# An antibody against a phosphopantetheine-binding protein

A bulky tryptophan sits on one helix of our target, a phosphopantetheine-binding protein from Sphingobacterium sp. ML3W. Nearby lie a patch of leucines and a pair of lysines. What should an antibody Fv offer such a surface?

Every structure and outcome here is computed, and none has been tested by experiment.

Target sequence: MPDPDEGLLGTGTEYVGARNAVESLLVLIWEEVLGRSGIGIHDNFFDLGGNSLKAMELSLLVRKKIDAKIDLRKLFLHADIESLAAEIDHALWFGKADNVKTDDENKTYISV

Starting design: VH: QVQLQQPGTELVKPGASVKLSCKASGYTGPYIKYHWVKQRPGQGLEWIGHINPYDGETNYNEKFKRMATLTVDKSSSTAYMQLSSLTSEDSAVYYCARPAPGMLKFMSYWGQGTSVTVSS VL: EIQMTQTTSSLSASLGDRVTISCRASQDVEKNLNWYQQKPDGTVKLLIYYAQLLGSGVPSRFSGSGSGTDYSLTISNLEQEDIATYFCQQNDDYPYTFGGGTKLEIK

This is the structural model for those sequences.
Amino acid sequence: MPDPDEGLLGTGTEYVGARNAVESLLVLIWEEVLGRSGIGIHDNFFDLGGNSLKAMELSLLVRKKIDAKIDLRKLFLHADIESLAAEIDHALWFGKADNVKTDDENKTYISV
Amino acid sequence: QVQLQQPGTELVKPGASVKLSCKASGYTGPYIKYHWVKQRPGQGLEWIGHINPYDGETNYNEKFKRMATLTVDKSSSTAYMQLSSLTSEDSAVYYCARPAPGMLKFMSYWGQGTSVTVSS
Amino acid sequence: EIQMTQTTSSLSASLGDRVTISCRASQDVEKNLNWYQQKPDGTVKLLIYYAQLLGSGVPSRFSGSGSGTDYSLTISNLEQEDIATYFCQQNDDYPYTFGGGTKLEIK
């Protein structure tokens, strides 16, 4: 492994690269928003120079490039790619298909 | 195993309508859109539009808006495309396609296509 | 609407060759550019998304590159199974549009 410290951005967080398709795309989007490279999936958005304006830009790019709506509250609580990717995967692929909200509360929910 | 099942062929007369189906199995995401794509024989691909199965929201290529209608039946995980007032120019293979999680703008899984022939 | 142009409609190459297929967008698509493979039997597969990321199960001999209006797909170590037509597609703005396709044949 060449220089393991090249990915550290002053936070002490060890670099971990993207492990799946969602994380790979989010890394590229974050690099675009933050204007830097070498972003690991455990890096904190705000430690990397993110702020509220850049978080809004991130939300718009995620909506545009992934067709996913991110919850800005959750971004402020769990501000790393791993957490964001897990939320996207869980909600959209395996999430609450059984919990799909209906107009009629008498309809049966498959999973609660 | 994600699958999109489409009937193989439809033969229709000019001026008639046809309703094509796309039955999904193997994934349950409520927001994963169904896309529809046309391919005339020996020619390229044309995007027709997509529908969100959660709320029925559609987006159409304007070229197809007056002749294609997209619907979804949530209970059967089946999307439909109705094509109206068909002409010979509408003879084509019609594909449905759906994304995978995290790749929601990308057509990851494709059905085998329905070959529609418009003939007198 | 955004027009996608693949100027090479067909291409012949030998097994083991490195081939590059070009795609040009009529405007900047900000890497919202994807590549699809259509086998002779009509089967369609996503190869590359976001200009450069490999689709699920896609061999590493496929790669994508480009930005702005100019994009390319490269296949290294061409194999018999790579006989197909390759389409670029933009998902930057509605309607989504495809290039005309490049048919790849083995000599």

Numbering is sequential along each chain, not by an antibody scheme. Binder residues are marked heavy or light, and unmarked residues are the target's.

At the start, heavy Y27 and heavy P101 lean on that tryptophan, W93. CDR-H3 reaches A21, L25 and the stretch from K64 to D67, while heavy K33 forms a salt bridge with D67. The light chain covers S24, L25 and L28 and sets acidic side chains against K64. Each mutant is made from the best design so far and compared with it.

## Around the heavy-chain loops

Does the mutant with heavy Y27G, G29I, Y31M and G102K lose affinity for the target?

Prediction: yes, affinity is lost. Heavy Y27 rests against W93, and glycine has no ring to put there. The other positions only graze the target, heavy G29 and Y31 near L92 and heavy G102 near V22, I66 and D89. The mutant has no reliable placement, so its contacts are unknown and no single edit can be blamed.

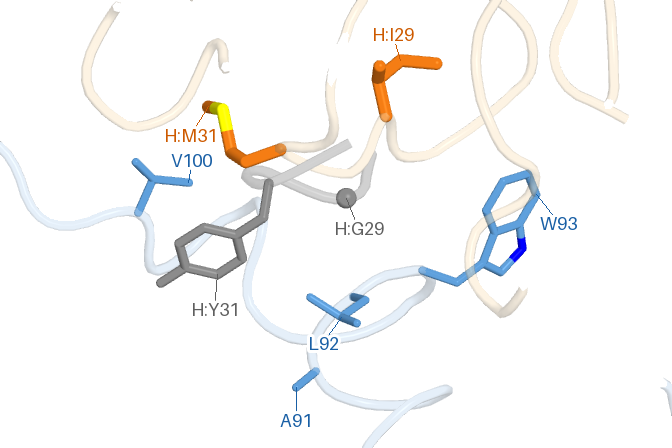
Heavy Y31M and G29I laid onto the earlier pose near A91, L92, W93 and V100, with old side chains gray, new ones orange and target residues blue. Only one of the repeated predictions is pictured each time, with dashes for its possible hydrogen bonds; the text counts only contacts that most of the models share.

Does heavy G102D alone favour binding or disfavour it?

Prediction: it disfavours binding. The glycine lies in CDR-H3, just within reach of V22, I66 and D89, and with aspartate the complex becomes uncertain. A negative charge may sit poorly beside hydrophobic residues and another acid, or there may simply be no room for a side chain.

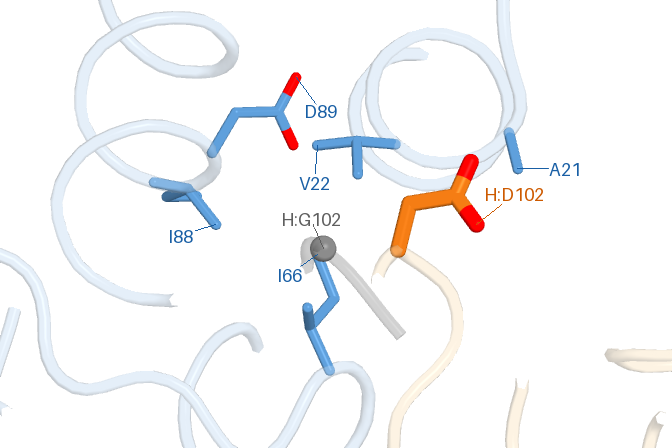
Heavy G102D with A21, V22, I66, I88 and D89.

Is the heavy M103F mutant likely to gain or lose affinity?

Prediction: likely to lose it. This CDR-H3 methionine lies against A21, and the phenylalanine mutant finds no dependable fit. Both side chains are hydrophobic, so the likely difficulty is the broad, rigid shape of the ring.

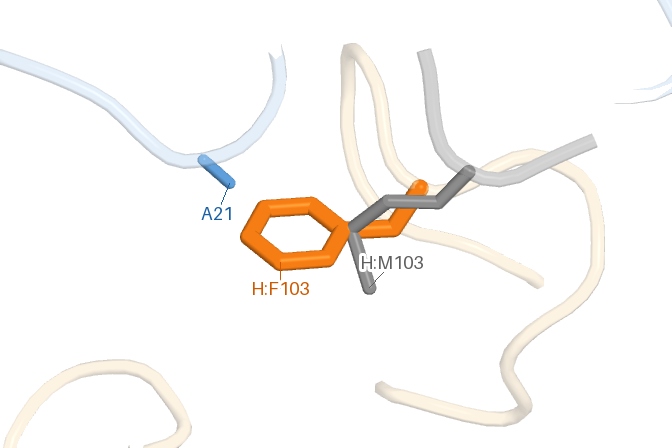
Heavy M103F beside A21.

Does combining heavy T28L, Y31W and G102S with light E30N cost affinity?

Prediction: yes, affinity falls. The heavy positions make only glancing contacts, but light E30 in CDR-L1 has a salt bridge to K64 and a backbone hydrogen bond to K65. Neutral asparagine cannot keep the salt bridge. That is one possible cause, though the mutant's pose is unresolved and the edits cannot be separated.

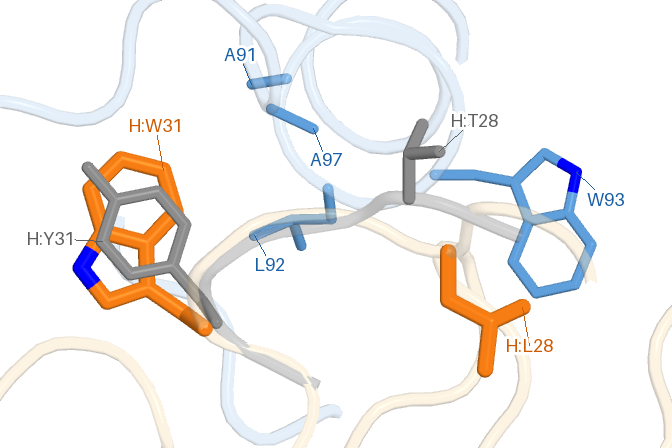
Heavy Y31W and T28L laid onto the earlier pose near A91, L92, W93 and A97.

Does heavy P99S help binding or hinder it?

Prediction: it hinders binding. Heavy P99, at the base of CDR-H3, has no lasting contact with the target, yet the serine mutant cannot be placed with confidence. Contacts do not explain this. Proline restricts the backbone and may hold the loop in shape.

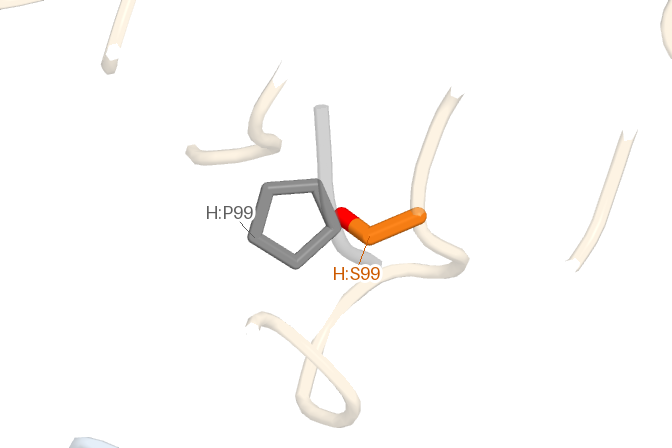
Heavy P99S, with no target residue close enough to draw.

## The W93 and A21 sides of the site

Should we expect heavy G29W to gain or lose affinity?

Prediction: likely neither; affinity probably holds. The CDR-H1 glycine only brushes L92 and W93, whereas tryptophan settles against both, and heavy Y31 now meets G95. However, heavy P101 loses its contact with W93, so the gains and the loss may cancel. The edit is not kept.

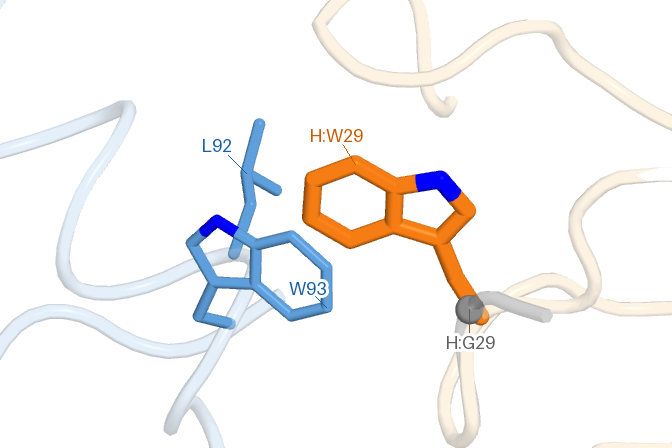
Heavy G29W with L92 and W93, the old binder laid onto the new pose.

Does the light Y49G mutant lose affinity?

Prediction: yes, it does. This framework tyrosine, just before CDR-L2, touches A21 and hydrogen-bonds to its backbone. Glycine removes both ring and hydroxyl, and no trustworthy pose remains. A framework residue can apparently matter as much as a loop residue.

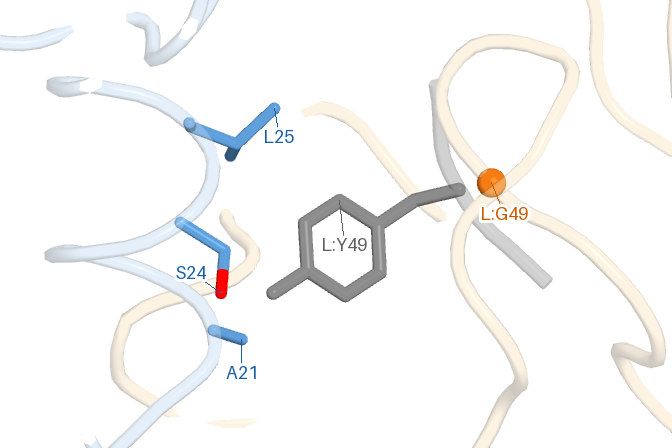
Light Y49G with A21, S24 and L25.

Do heavy T28S and L104F, together with light L53A and D92Y, favour binding or disfavour it?

Prediction: they disfavour it. Heavy T28 skims W93, heavy L104 lies against D67 and L92, light L53 covers S24, L25 and L28, and light D92 pairs with K64. The edits enlarge a CDR-H3 side chain, shrink a hydrophobic one in CDR-L2 and remove a charge from CDR-L3. Any of these could contribute, and the mutant's placement is too uncertain to say which.

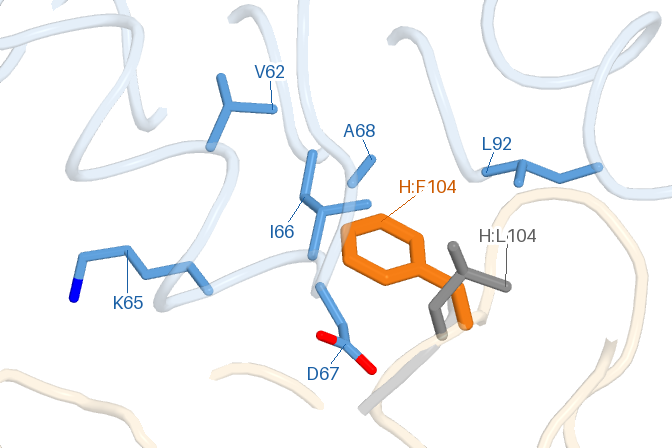
Heavy L104F laid onto the earlier pose among V62, K65, I66, D67, A68 and L92.

Is a mutant with heavy Y31W and P101V plus light Y49G and Y50R likely to gain or lose affinity?

Prediction: likely to lose it, again without a credible pose. Light Y49G is already unfavourable alone. Light Y50 lies across L25, L28 and K65 and hydrogen-bonds to E32, so arginine there could bring a positive charge close to a lysine. Heavy P101 touches W93, while heavy Y31 is peripheral. We cannot tell what the additional edits contribute.

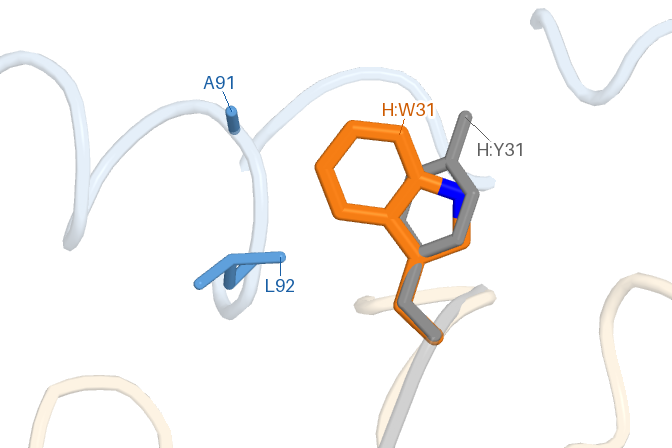
Heavy Y31W laid onto the earlier pose near A91 and L92.

## CDR-H1 and the light-chain framework

Does heavy Y31F give up affinity?

Prediction: no, affinity is preserved. The tyrosine makes only passing contact with A91 and L92. Phenylalanine reaches V100, while heavy K105 slips away from I66. The hydroxyl seems dispensable, but removing it brings no clear benefit, and the edit is left behind.

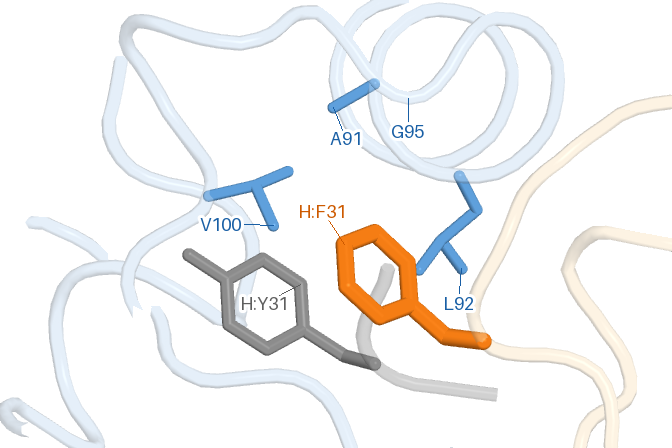
Heavy Y31F with A91, L92, G95 and V100.

Does light Y49K favour binding or disfavour it?

Prediction: it disfavours binding. Lysine is long and can donate hydrogen bonds, but it yields no settled complex in place of the tyrosine at A21. Since glycine also fares worse, this spot probably suits an uncharged ring with a hydroxyl at its tip.

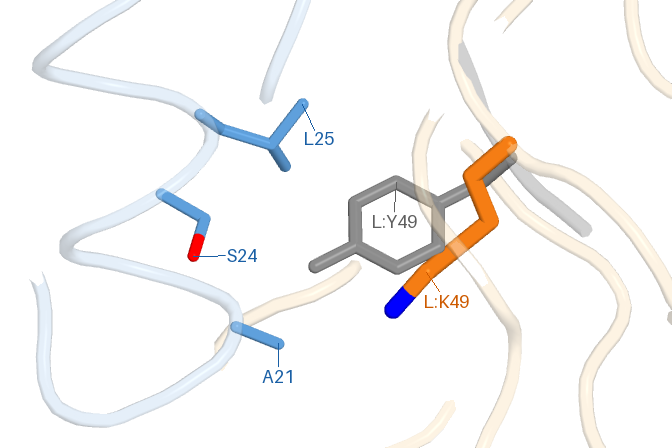
Light Y49K with A21, S24 and L25.

Is heavy T28S on its own likely to raise or lower affinity?

Prediction: likely neither. Serine sits against W93, which threonine only skims, while light Y49 loses its nonpolar contact with A21. The threonine's methyl group appears to matter little, and this edit is not adopted.

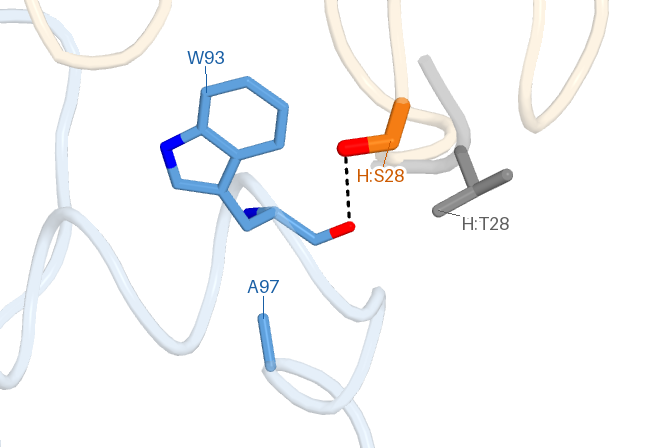
Heavy T28S with W93 and A97.

Does the heavy K33R mutant lose affinity?

Prediction: no, affinity stays about level. Arginine keeps the lysine's salt bridge to D67 and adds a hydrogen bond to the backbone of T108, with no evident payoff. Either positive side chain seems to serve. The best design so far is still the starting one.

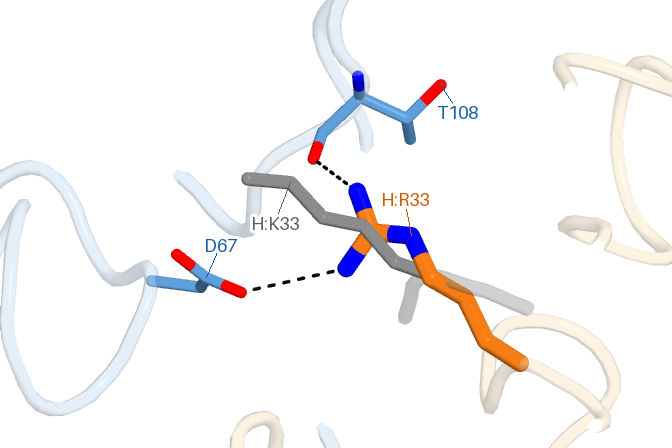
Heavy K33R with D67 and T108.

## CDR-H3 and CDR-L1

Does heavy M103L favour binding or disfavour it?

Prediction: it favours binding. Methionine contacts A21, and leucine contacts both A21 and V22. The pose shifts, and heavy Y31 comes to rest on G95. Recall that phenylalanine fares worse here: a compact, branched side chain seems to fit where a ring does not. The edit is carried forward into the best design so far.

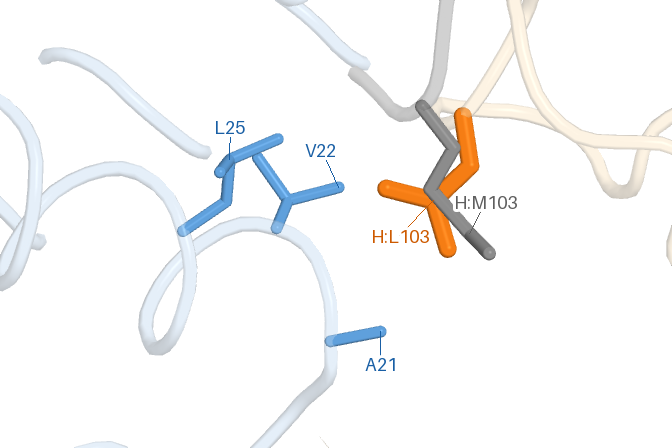
Heavy M103L with A21, V22 and L25.

Are heavy P30I, L104G, K105M and F106Y together likely to gain or lose affinity?

Prediction: likely to gain, and by a large margin. In CDR-H1, heavy P30 hardly reaches L92. Isoleucine, which has the backbone NH that proline lacks, makes a main-chain hydrogen bond with L92 and touches G95.

In CDR-H3, heavy G104 gives up the leucine's contacts with D67 and L92 but bonds backbone to backbone with I66, perhaps because glycine lets the loop come closer. Heavy M105 loses the lysine's hydrogen bond to the K64 backbone, keeps K65 and D67, and adds I66. It also removes a positive charge beside the target's lysines. Heavy Y106 stays on L25 and now lies along K65, hydrogen-bonding to its backbone.

Elsewhere, heavy T28 meets W93 and light N32 hydrogen-bonds to K65. The credit belongs to the edits as a group, and all are carried forward.

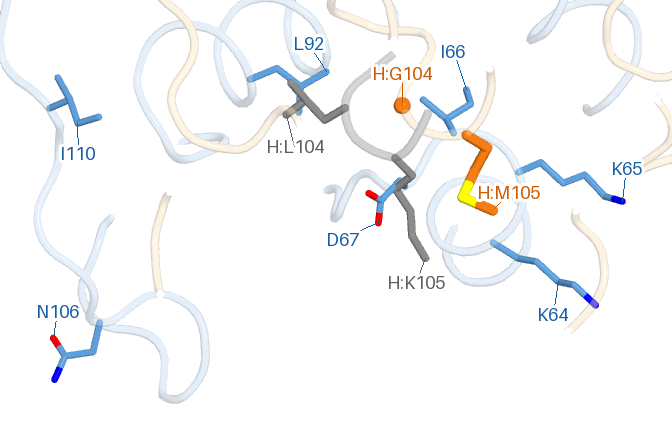
Heavy K105M and L104G with K64, K65, I66, D67, L92, N106 and I110.

Does the light N32S mutant lose affinity?

Prediction: no, it gains affinity. Serine keeps the hydrogen bond that this CDR-L1 asparagine makes to K65, and light D92 gains a salt bridge to the same lysine. The smaller side chain may leave room for those charges to meet. The edit is kept.

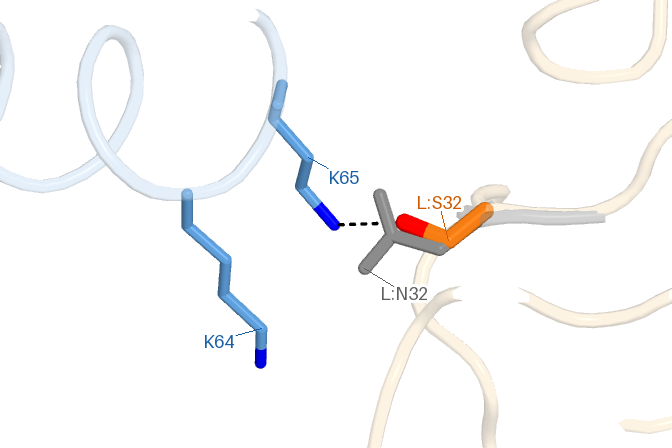
Light N32S with K64 and K65.

## What the target wants

The best design overall carries heavy P30I, M103L, L104G, K105M and F106Y with light N32S. Its modelled interface is confident, and its predicted binding is far better than that of the starting design.

Final design: VH: QVQLQQPGTELVKPGASVKLSCKASGYTGIYIKYHWVKQRPGQGLEWIGHINPYDGETNYNEKFKRMATLTVDKSSSTAYMQLSSLTSEDSAVYYCARPAPGLGMYMSYWGQGTSVTVSS VL: EIQMTQTTSSLSASLGDRVTISCRASQDVEKSLNWYQQKPDGTVKLLIYYAQLLGSGVPSRFSGSGSGTDYSLTISNLEQEDIATYFCQQNDDYPYTFGGGTKLEIK

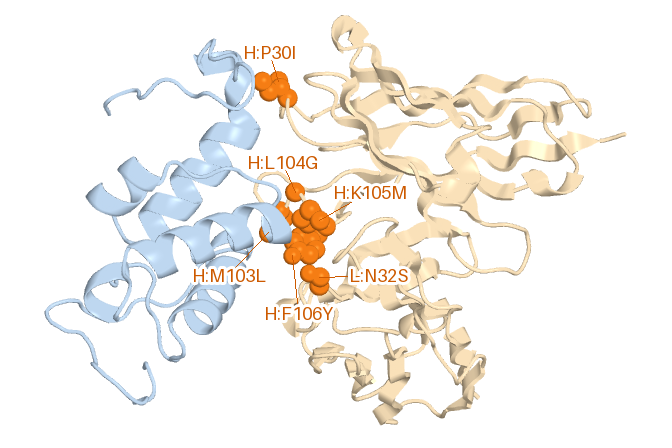
The final complex, with the target pale blue, the binder pale orange and side chains that differ from the start as orange spheres.

The predictions favour a binder that surrounds K65. Heavy M105, heavy Y106 and light Y50 supply nonpolar surface, a small polar light S32 supplies a hydrogen bond, and acidic light E30 and D92 supply salt bridges, the latter also to K64. Next door, heavy G104 pairs with the backbone of I66, and a lysine or arginine at heavy 33 answers D67.

On the helix running from A21 to E32, they favour leucine at heavy 103, tyrosines at light 49 and 50, and leucine at light 53, with light K31 opposite E32. Around W93 and G95, heavy I30, Y31 and P101 make the contacts, and the single edits tried nearby in CDR-H1 change little.

They argue against aspartate at heavy 102, phenylalanine at heavy 103, glycine or lysine at light 49, and serine in place of heavy P99, even though that proline makes no steady contact with the target.